# A nanobody against thioredoxin

The target is thioredoxin from Mucilaginibacter.

Target sequence: MIKIIDKTNFRKKVLNGSGLQIARFCAEWSGPCQMMGPIYQEMFDHYSSRASFYKIDVDEAPFLKNQLGVIELPTLFFYKNGKVIEIVTGMTTREFLIEKIEKALNH

Starting nanobody, numbered sequentially along its chain: QVQLQESGGGLVQAGGSLRLSCAASGSIISLGYMTWYRQAPGKQREWVATMDPEGTAFYASSVEGRFTLSRDNAKNTVYLQMNSLKPEDTAVYYCNLERNGRAYWGQGTQVTVSS

Predicted complex (target, then binder):
């Protein structure tokens, strides 16, 4: 299962995690989040042994949303060694996400 | 001030059709995402369909092939054509406009499908 996180564990899980950490910001009311949800699940199913995947509900984590400047949903942050190496915003394709994950794994 | 008004709900027999409308004021609907959700009594709100700013429609698997989302920019209105209706489609249907990280909701319209 993709873990839901918030401000209480974001630092431990995402910033201090080893390897590639992917954090998706979404809301239940967001149509684009609903449309992209199955693709994110598919990425987790294929890559969970090589990267960590998280979900953040912007309505439950307003501090993180504001601190990271998240406006458009979904927004995916790719972290490695506590630093953002890629940000993917809005609607995208399965192939585009695969490309970004593979690139991030080789970073 | 952004306002959304749903209409077109009602009582229909299984196998029948209804067309829902969502008229918007205070924002141009083609500048955001227009989404239909539904909520049956005692259940969580369920995503039904979304139209992106460019007019491309996406559907939940439970309604794909039966429901069609369309848009009339001159009337600033989206439509949900619901065909082959089933009792499981009974719910209050809500229209949503998402723009610039904000969501605007209508009041909902009741759809009841009798067996």
């Amino acid at each position: 299962m993709i873990k839901i996180i918030d401000k209480t564990n974001f630092r431990k899980k995402v910033l201090n995690g080893s390897g590639l950490q992917i954090a998706r910001f979404c809301a239940e009311w967001s149509g684009p989040c609903q449309m992209m949800g199955p693709i994110y699940q598919e990425m987790f199913d294929h890559y969970s042994s090589r990267a960590s995947f998280y979900k953040i509900d912007v309505d439950e984590a307003p501090f993180l949303k504001n601190q990271l400047g998240v406006i458009e949903l979904p927004t995916l942050f790719f972290y490695k060694n506590g630093k953002v190496i890629e940000i993917v915003t809005g609607m995208t394709t399965r192939e585009f996400l695969i490309e970004k994950i593979e690139k991030a794994l080789n970073h | 001030q952004v306002q959304l008004q749903e209409s077109g709900g009602g009582l229909v027999q299984a196998g029948g059709s209804l067309r829902l409308s969502c008229a918007a004021s205070g924002s141009i609907i083609s500048l955001g995402y227009m989404t239909w959700y539904r909520q049956a009594p005692g259940k969580q709100r369920e995503w039904v369909a979304t139209m992106d700013p460019e007019g491309t429609a996406f559907y939940a698997s439970s309604v794909e092939g039966r429901f069609t989302l369309s848009r009339d920019n001159a009337k600033n209105t989206v439509y949900l054509q619901m065909n082959s209706l089933k009792p499981e489609d009974t719910a209050v249907y809500y229209c949503n406009l998402e723009r610039n990280g904000r969501a605007y909701w209508g009041q909902g319209t009741q759809v009841t499908v009798s067996s």

All structures and binding effects here are computed rather than measured, and they may be mistaken.

## CDR3 and the loop around target Trp29

The first variant makes the replacements E98L and G101Y in the template, meaning the best design so far. Binder Glu98 lies against the target's Trp29 and Ser30 and hydrogen-bonds to Ser30 and the Gly31 backbone, while binder Gly101 grazes the target's Trp29 and Ile71. Association is predicted to be disfavored relative to the template. No reliable bound structure emerges. Leucine's side chain cannot hydrogen-bond and tyrosine may crowd the space around glycine, so either could be responsible.

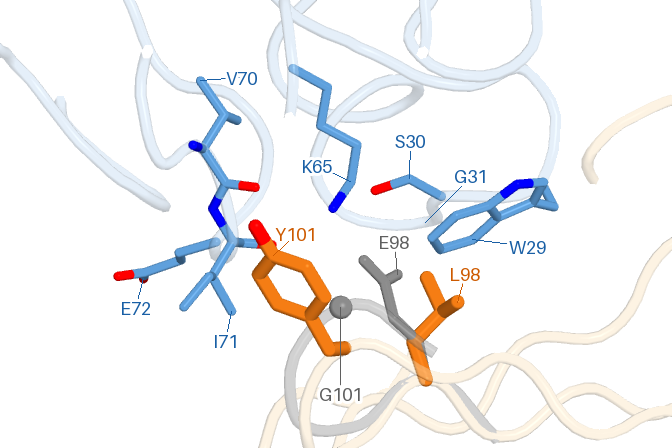
E98L and G101Y overlaid on the template pose near target Trp29, Ser30 and Ile71, with old side chains gray, new ones orange and target residues blue. Dashes in these pictures mark polar contacts in a single prediction; the description keeps to bonds found in a majority of the models.

E98F changes the same hydrogen-bonding glutamate, and R102D reverses the charge of binder Arg102, which only brushes target Trp29. I'd call this pair a predicted loser for binding. Its placement is uncertain, but phenylalanine, like leucine, offers no polar group to the target's loop.

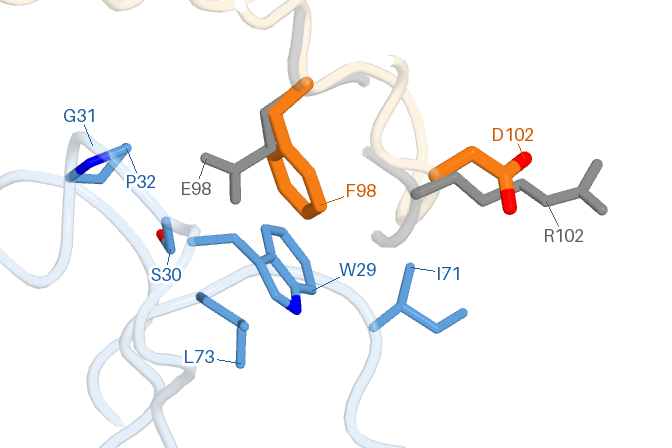
E98F and R102D overlaid on the template pose near target Trp29, Ser30 and Gly31.

Next come T35N in CDR1 and A103F in CDR3. Binder Thr35 lightly touches target Gly31, and binder Ala103 rests against target Trp29. The variant is predicted to lose affinity. With no dependable pose, we can only infer that phenylalanine is too bulky beside the tryptophan, or that asparagine fits poorly at 35.

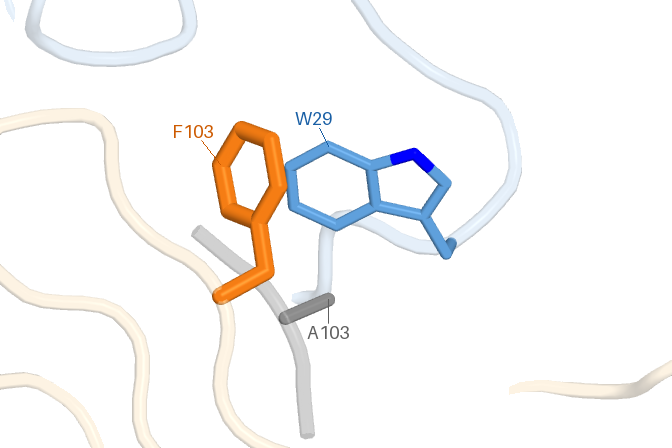
A103F beside target Trp29.

T35I and G101M enlarge residues with only glancing contacts, binder Thr35 with target Gly31 and binder Gly101 with target Trp29 and Ile71. The computed association is less favorable than the template's, and the new contacts cannot be established. A light contact need not mean spare room, and glycine may also allow a backbone shape that other residues resist.

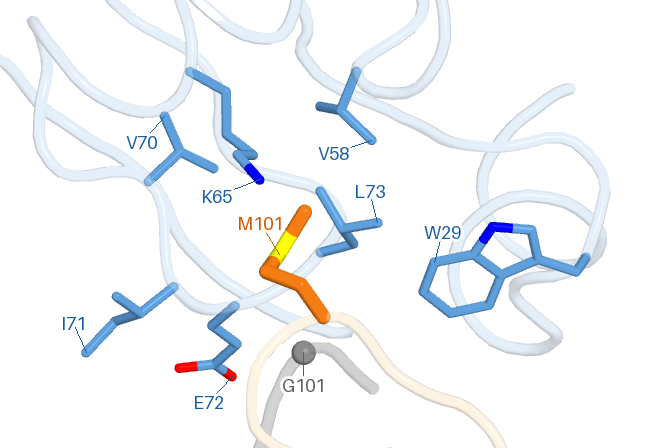
G101M near target Trp29, Ile71 and Glu72.

## CDR1, CDR2 and the helix around target Met35

I28T in CDR1 and D52N in CDR2 replace binder residues that have no consistent contact with the target. I'd call them neutral for predicted binding. Neither new residue engages the target, which probably explains the indifference, and the template stays unchanged.

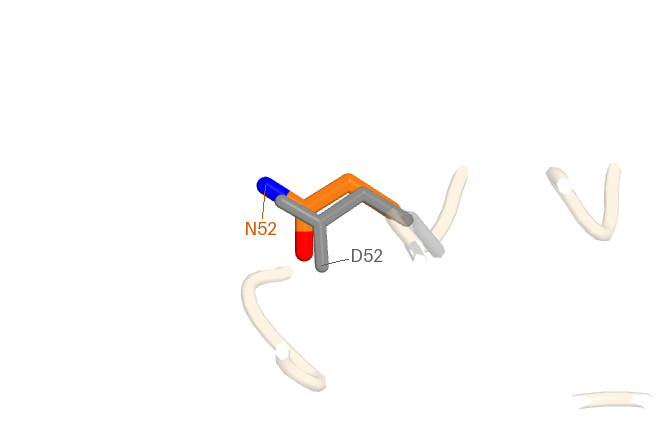
D52N, with no target residue close enough to be drawn.

Y33R replaces a binder tyrosine that lies against the target's Pro32 and Met91, and R102H alters the arginine at the edge of target Trp29. The variant loses affinity in the prediction and finds no convincing pose. Proline and methionine present nonpolar surfaces, which plausibly suit an aromatic ring better than a charged group.

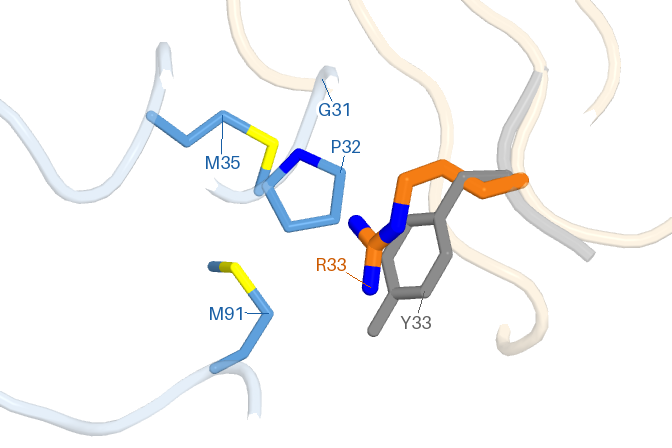
Y33R overlaid on the template pose near target Pro32 and Met91.

E98L returns with A103V, so both replaced binder residues are neighbors of target Trp29. For this binder, predicted association is weaker than for the template. The bound arrangement is unresolved. Once again the hydrogen-bonding group at 98 is gone, and valine's branch may sit awkwardly against the tryptophan.

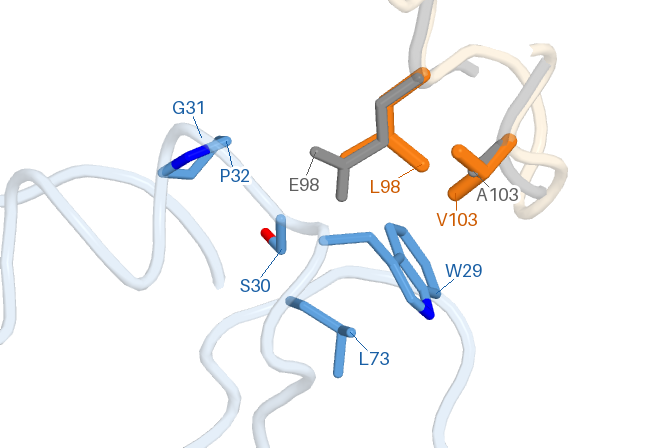
E98L and A103V overlaid on the template pose near target Trp29, Ser30 and Gly31.

Y33D removes the binder ring that covers target Pro32 and Met91, while F58L shrinks the CDR2 residue touching target Met35. I'd expect this combination to be a loser for binding. No trustworthy complex is obtained. Aspartate is short and costly to strip of water, which makes it the likelier culprit beside a nonpolar patch.

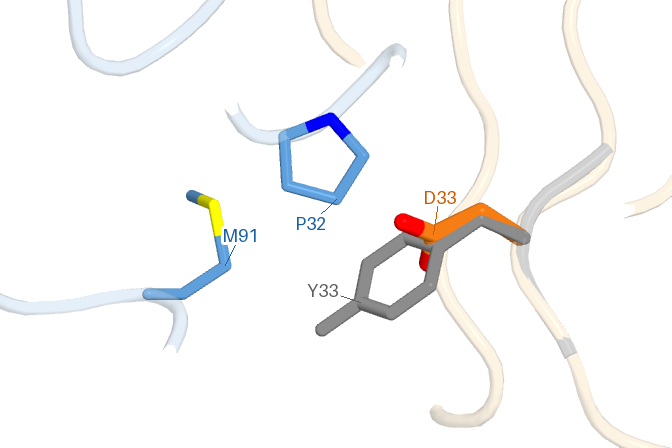
Y33D overlaid on the template pose near target Pro32 and Met91.

## The CDR3 turn and its neighbors

G101F and R102V replace adjacent binder residues that both skim target Trp29, with the glycine also near target Ile71. The variant is expected to lose affinity, and its position on the target is unclear. Tyrosine, methionine and now phenylalanine at 101 all accompany predicted losses, suggesting a need for glycine, although none is tested alone.

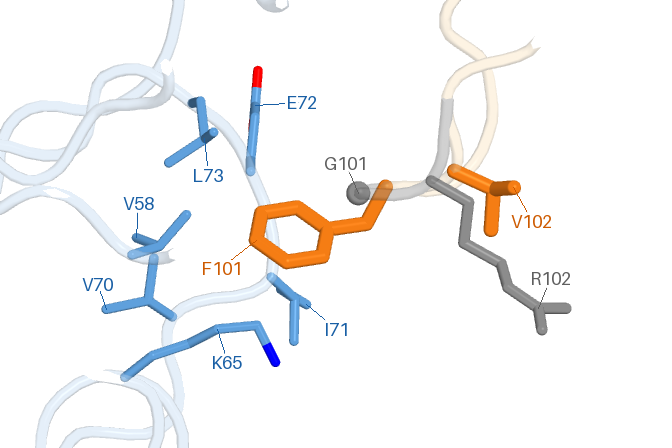
G101F and R102V near target Ile71, Glu72 and Leu73.

Y33E puts an acid in place of the binder tyrosine on target Pro32 and Met91, and R102K keeps the positive charge near target Trp29. Modelled association is disfavored relative to the template, with no settled pose. Since lysine is a mild substitute for arginine, suspicion falls on position 33, where charges of either sign have now fared badly.

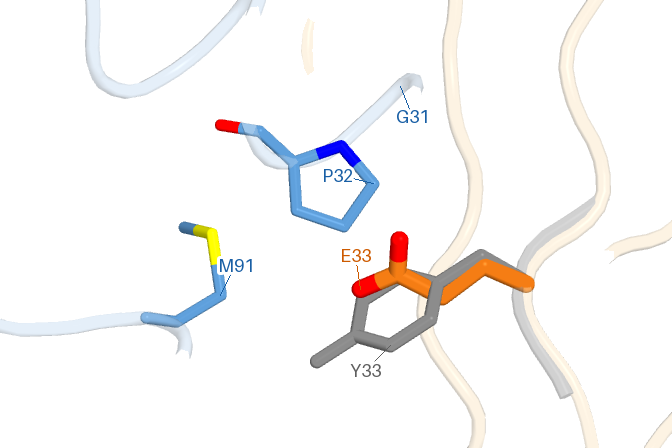
Y33E overlaid on the template pose near target Pro32 and Met91.

Now consider E54Q and A103P. Binder Glu54 in CDR2 has no lasting target contact, and binder Ala103 sits against target Trp29. I'd call this a predicted winner by a wide margin, and both replacements enter the template. Gln54 stays clear of the target, while Pro103 keeps the tryptophan contact. Proline rings often stack well on aromatic rings, and proline's restricted backbone may steady CDR3. That makes it the more appealing explanation, but the charge removed at 54 could also contribute.

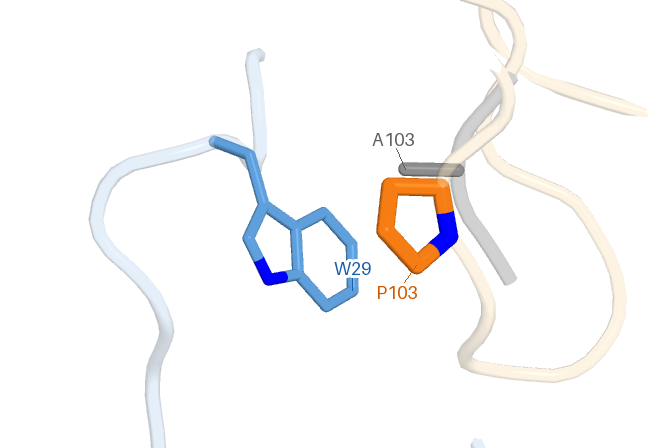
A103P beside target Trp29.

## Positions facing target Gly31, Met35 and Leu73

T35P changes the binder threonine that grazes target Gly31, and F58W enlarges the binder ring on target Met35. The variant is predicted to lose a great deal of affinity. No credible pose remains to inspect. Proline lacks a backbone NH and may disrupt the strand at 35, while tryptophan may be too large at 58.

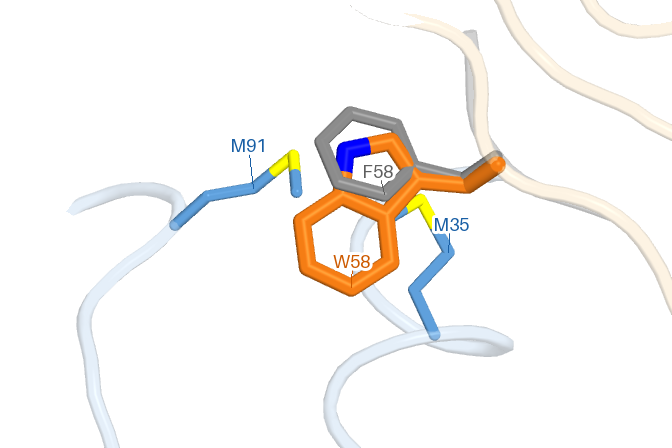
F58W overlaid on the template pose near target Met35 and Met91.

F58L reappears, this time with E98Y. Binder Phe58 touches target Met35, and binder Glu98 contacts the target's Trp29, Ser30 and Gly31. Association is predicted to be favored over the template, so both replacements are carried forward.

Tyr98 gives up the glutamate's hydrogen bonds but still lies against the target's Trp29 and Ser30. It also reaches target Pro32 and Leu73 and hydrogen-bonds to the Leu73 backbone. A ring with a polar tip probably offers what leucine and phenylalanine cannot, though those were tried on an earlier template with other partners.

Leu58 keeps its contact with target Met35, which binder Tyr33 and Asp52 now also touch as binder Trp47 loses it. Binder Arg45 gains a salt bridge to target Glu28. Leucine is evidently acceptable at 58 here, which strengthens the earlier suspicion of Y33D.

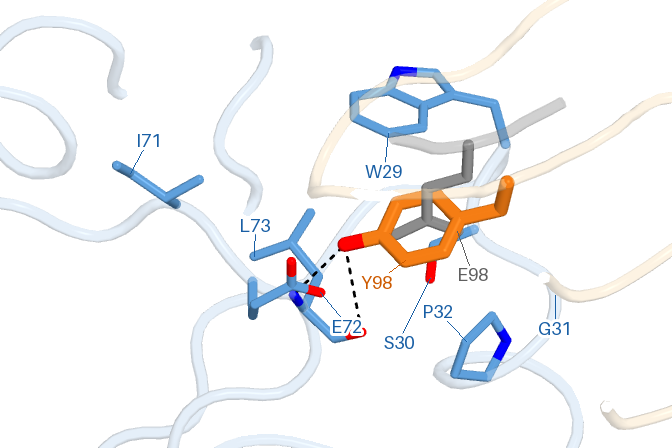
E98Y near target Trp29, Ser30, Pro32 and Leu73.

L58I reshapes the binder side chain on target Met35, and N96M replaces a CDR3 asparagine that hydrogen-bonds to the backbone of target Trp29. I'd call the pair a heavy loser for predicted binding. The complex cannot be placed with confidence. Methionine presumably forfeits the hydrogen bond, and isoleucine, branching nearer the backbone, may not fit as leucine does.

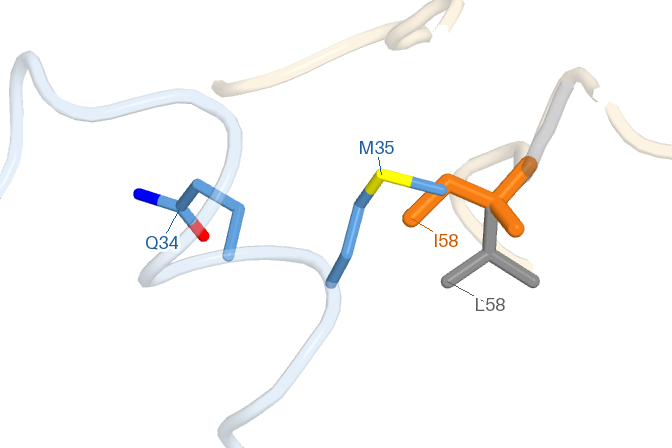
L58I overlaid on the template pose near target Gln34 and Met35.

## CDR3 between target Glu72 and Trp29

I28Y replaces a binder residue without a steady target contact, and N100Q lengthens one that just reaches the target's Ile71 and Glu72. The variant gains predicted affinity and becomes the template. Tyr28 does not engage the target and Gln100 remains marginal, but binder Tyr98 acquires a hydrogen bond to target Glu72. A small adjustment of the loops may be responsible, since the replaced residues' own contacts do not explain the gain.

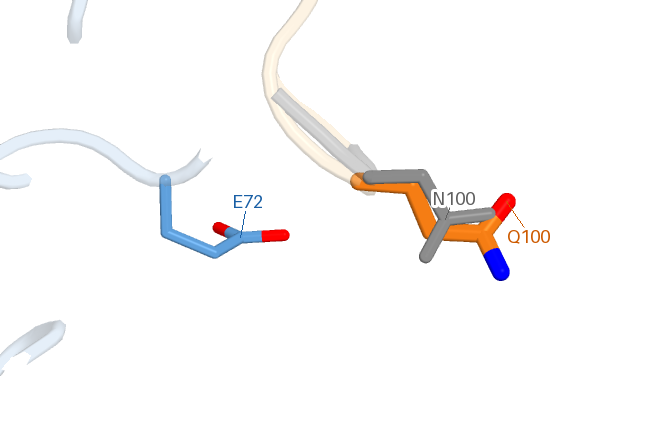
N100Q near target Glu72.

R102V and P103N change binder Arg102, at the fringe of target Trp29, and binder Pro103, which lies against it. Computed association is strongly disfavored relative to the template, and no reliable pose is found. Asparagine lacks proline's nonpolar ring and rigidity, a plausible cause, although R102V also appears in an earlier predicted loss.

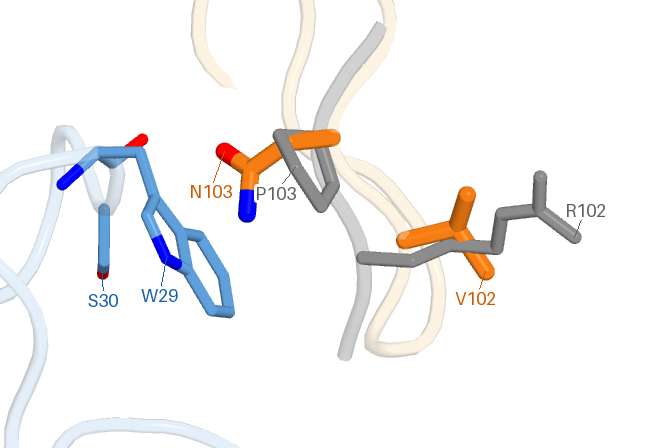
P103N and R102V overlaid on the template pose near target Trp29 and Ser30.

Y98E with P103N restores the binder's original glutamate and again removes the proline beside target Trp29. The outgoing Tyr98 spans the target's Trp29, Ser30, Pro32 and Leu73, with hydrogen bonds to Glu72 and the Leu73 backbone. I'd call this a large predicted loss for binding. The new contacts are uncertain, but glutamate probably cannot cover the same surface. Because Glu98 works with Pro103 in an earlier template, and both Asn103 variants fall sharply, losing proline likely matters too.

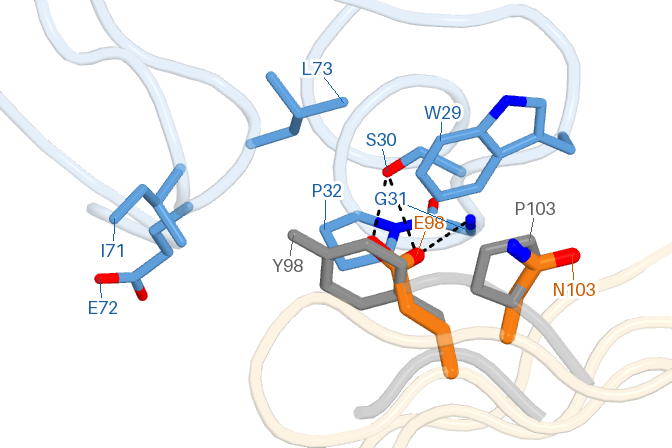
Y98E and P103N near target Trp29, Pro32, Glu72 and Leu73.

## What this target wants from a binder

The best design carries I28Y, E54Q, F58L, E98Y, N100Q and A103P. It is predicted to bind far better than the starting nanobody, with a confidently modelled interface.

Final sequence: QVQLQESGGGLVQAGGSLRLSCAASGSYISLGYMTWYRQAPGKQREWVATMDPQGTALYASSVEGRFTLSRDNAKNTVYLQMNSLKPEDTAVYYCNLYRQGRPYWGQGTQVTVSS

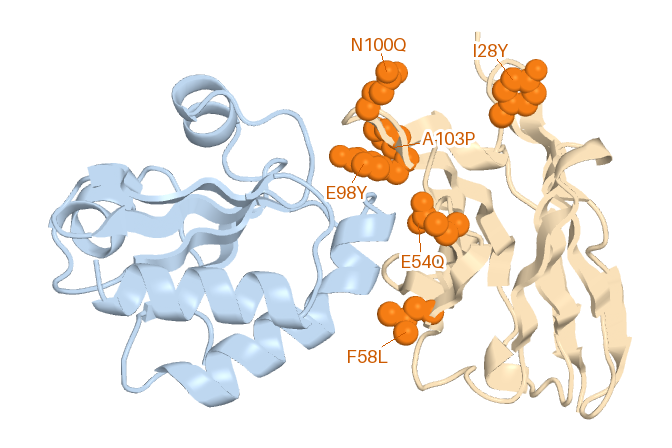
The whole final complex, with the target pale blue, the binder pale orange and side chains that differ from the start as orange spheres.

The predictions favor a binder that surrounds target Trp29 with rings, here Tyr37, Tyr98, Pro103 and Trp105. Polar partners for the nearby target backbone come from binder Tyr37 and Asn96, and binder Arg45 pairs with target Glu28. At 98, the favored side chain combines an aromatic surface with a hydrogen-bonding tip, linking the target's Trp29 loop to its Glu72 and Leu73. At 103, compact and rigid proline is preferred. Glycine is the favored choice at 101, where the final binder's backbone hydrogen-bonds to target Glu72.

Along the target's helix, the predictions favor mainly nonpolar cover. Binder Tyr33 spans target Pro32, Met35 and Met91, while binder Thr50, Asp52 and Leu58 gather around Met35, and binder Trp47 meets target Gln34.

The predictions discourage charge at binder position 33, purely nonpolar residues at 96 or 98, bulk at 101, and phenylalanine, valine or asparagine at 103. They also lean against replacing binder Thr35 or Arg102, and against tryptophan or isoleucine at 58. Every replacement was tested with a partner, so each of these preferences remains an inference.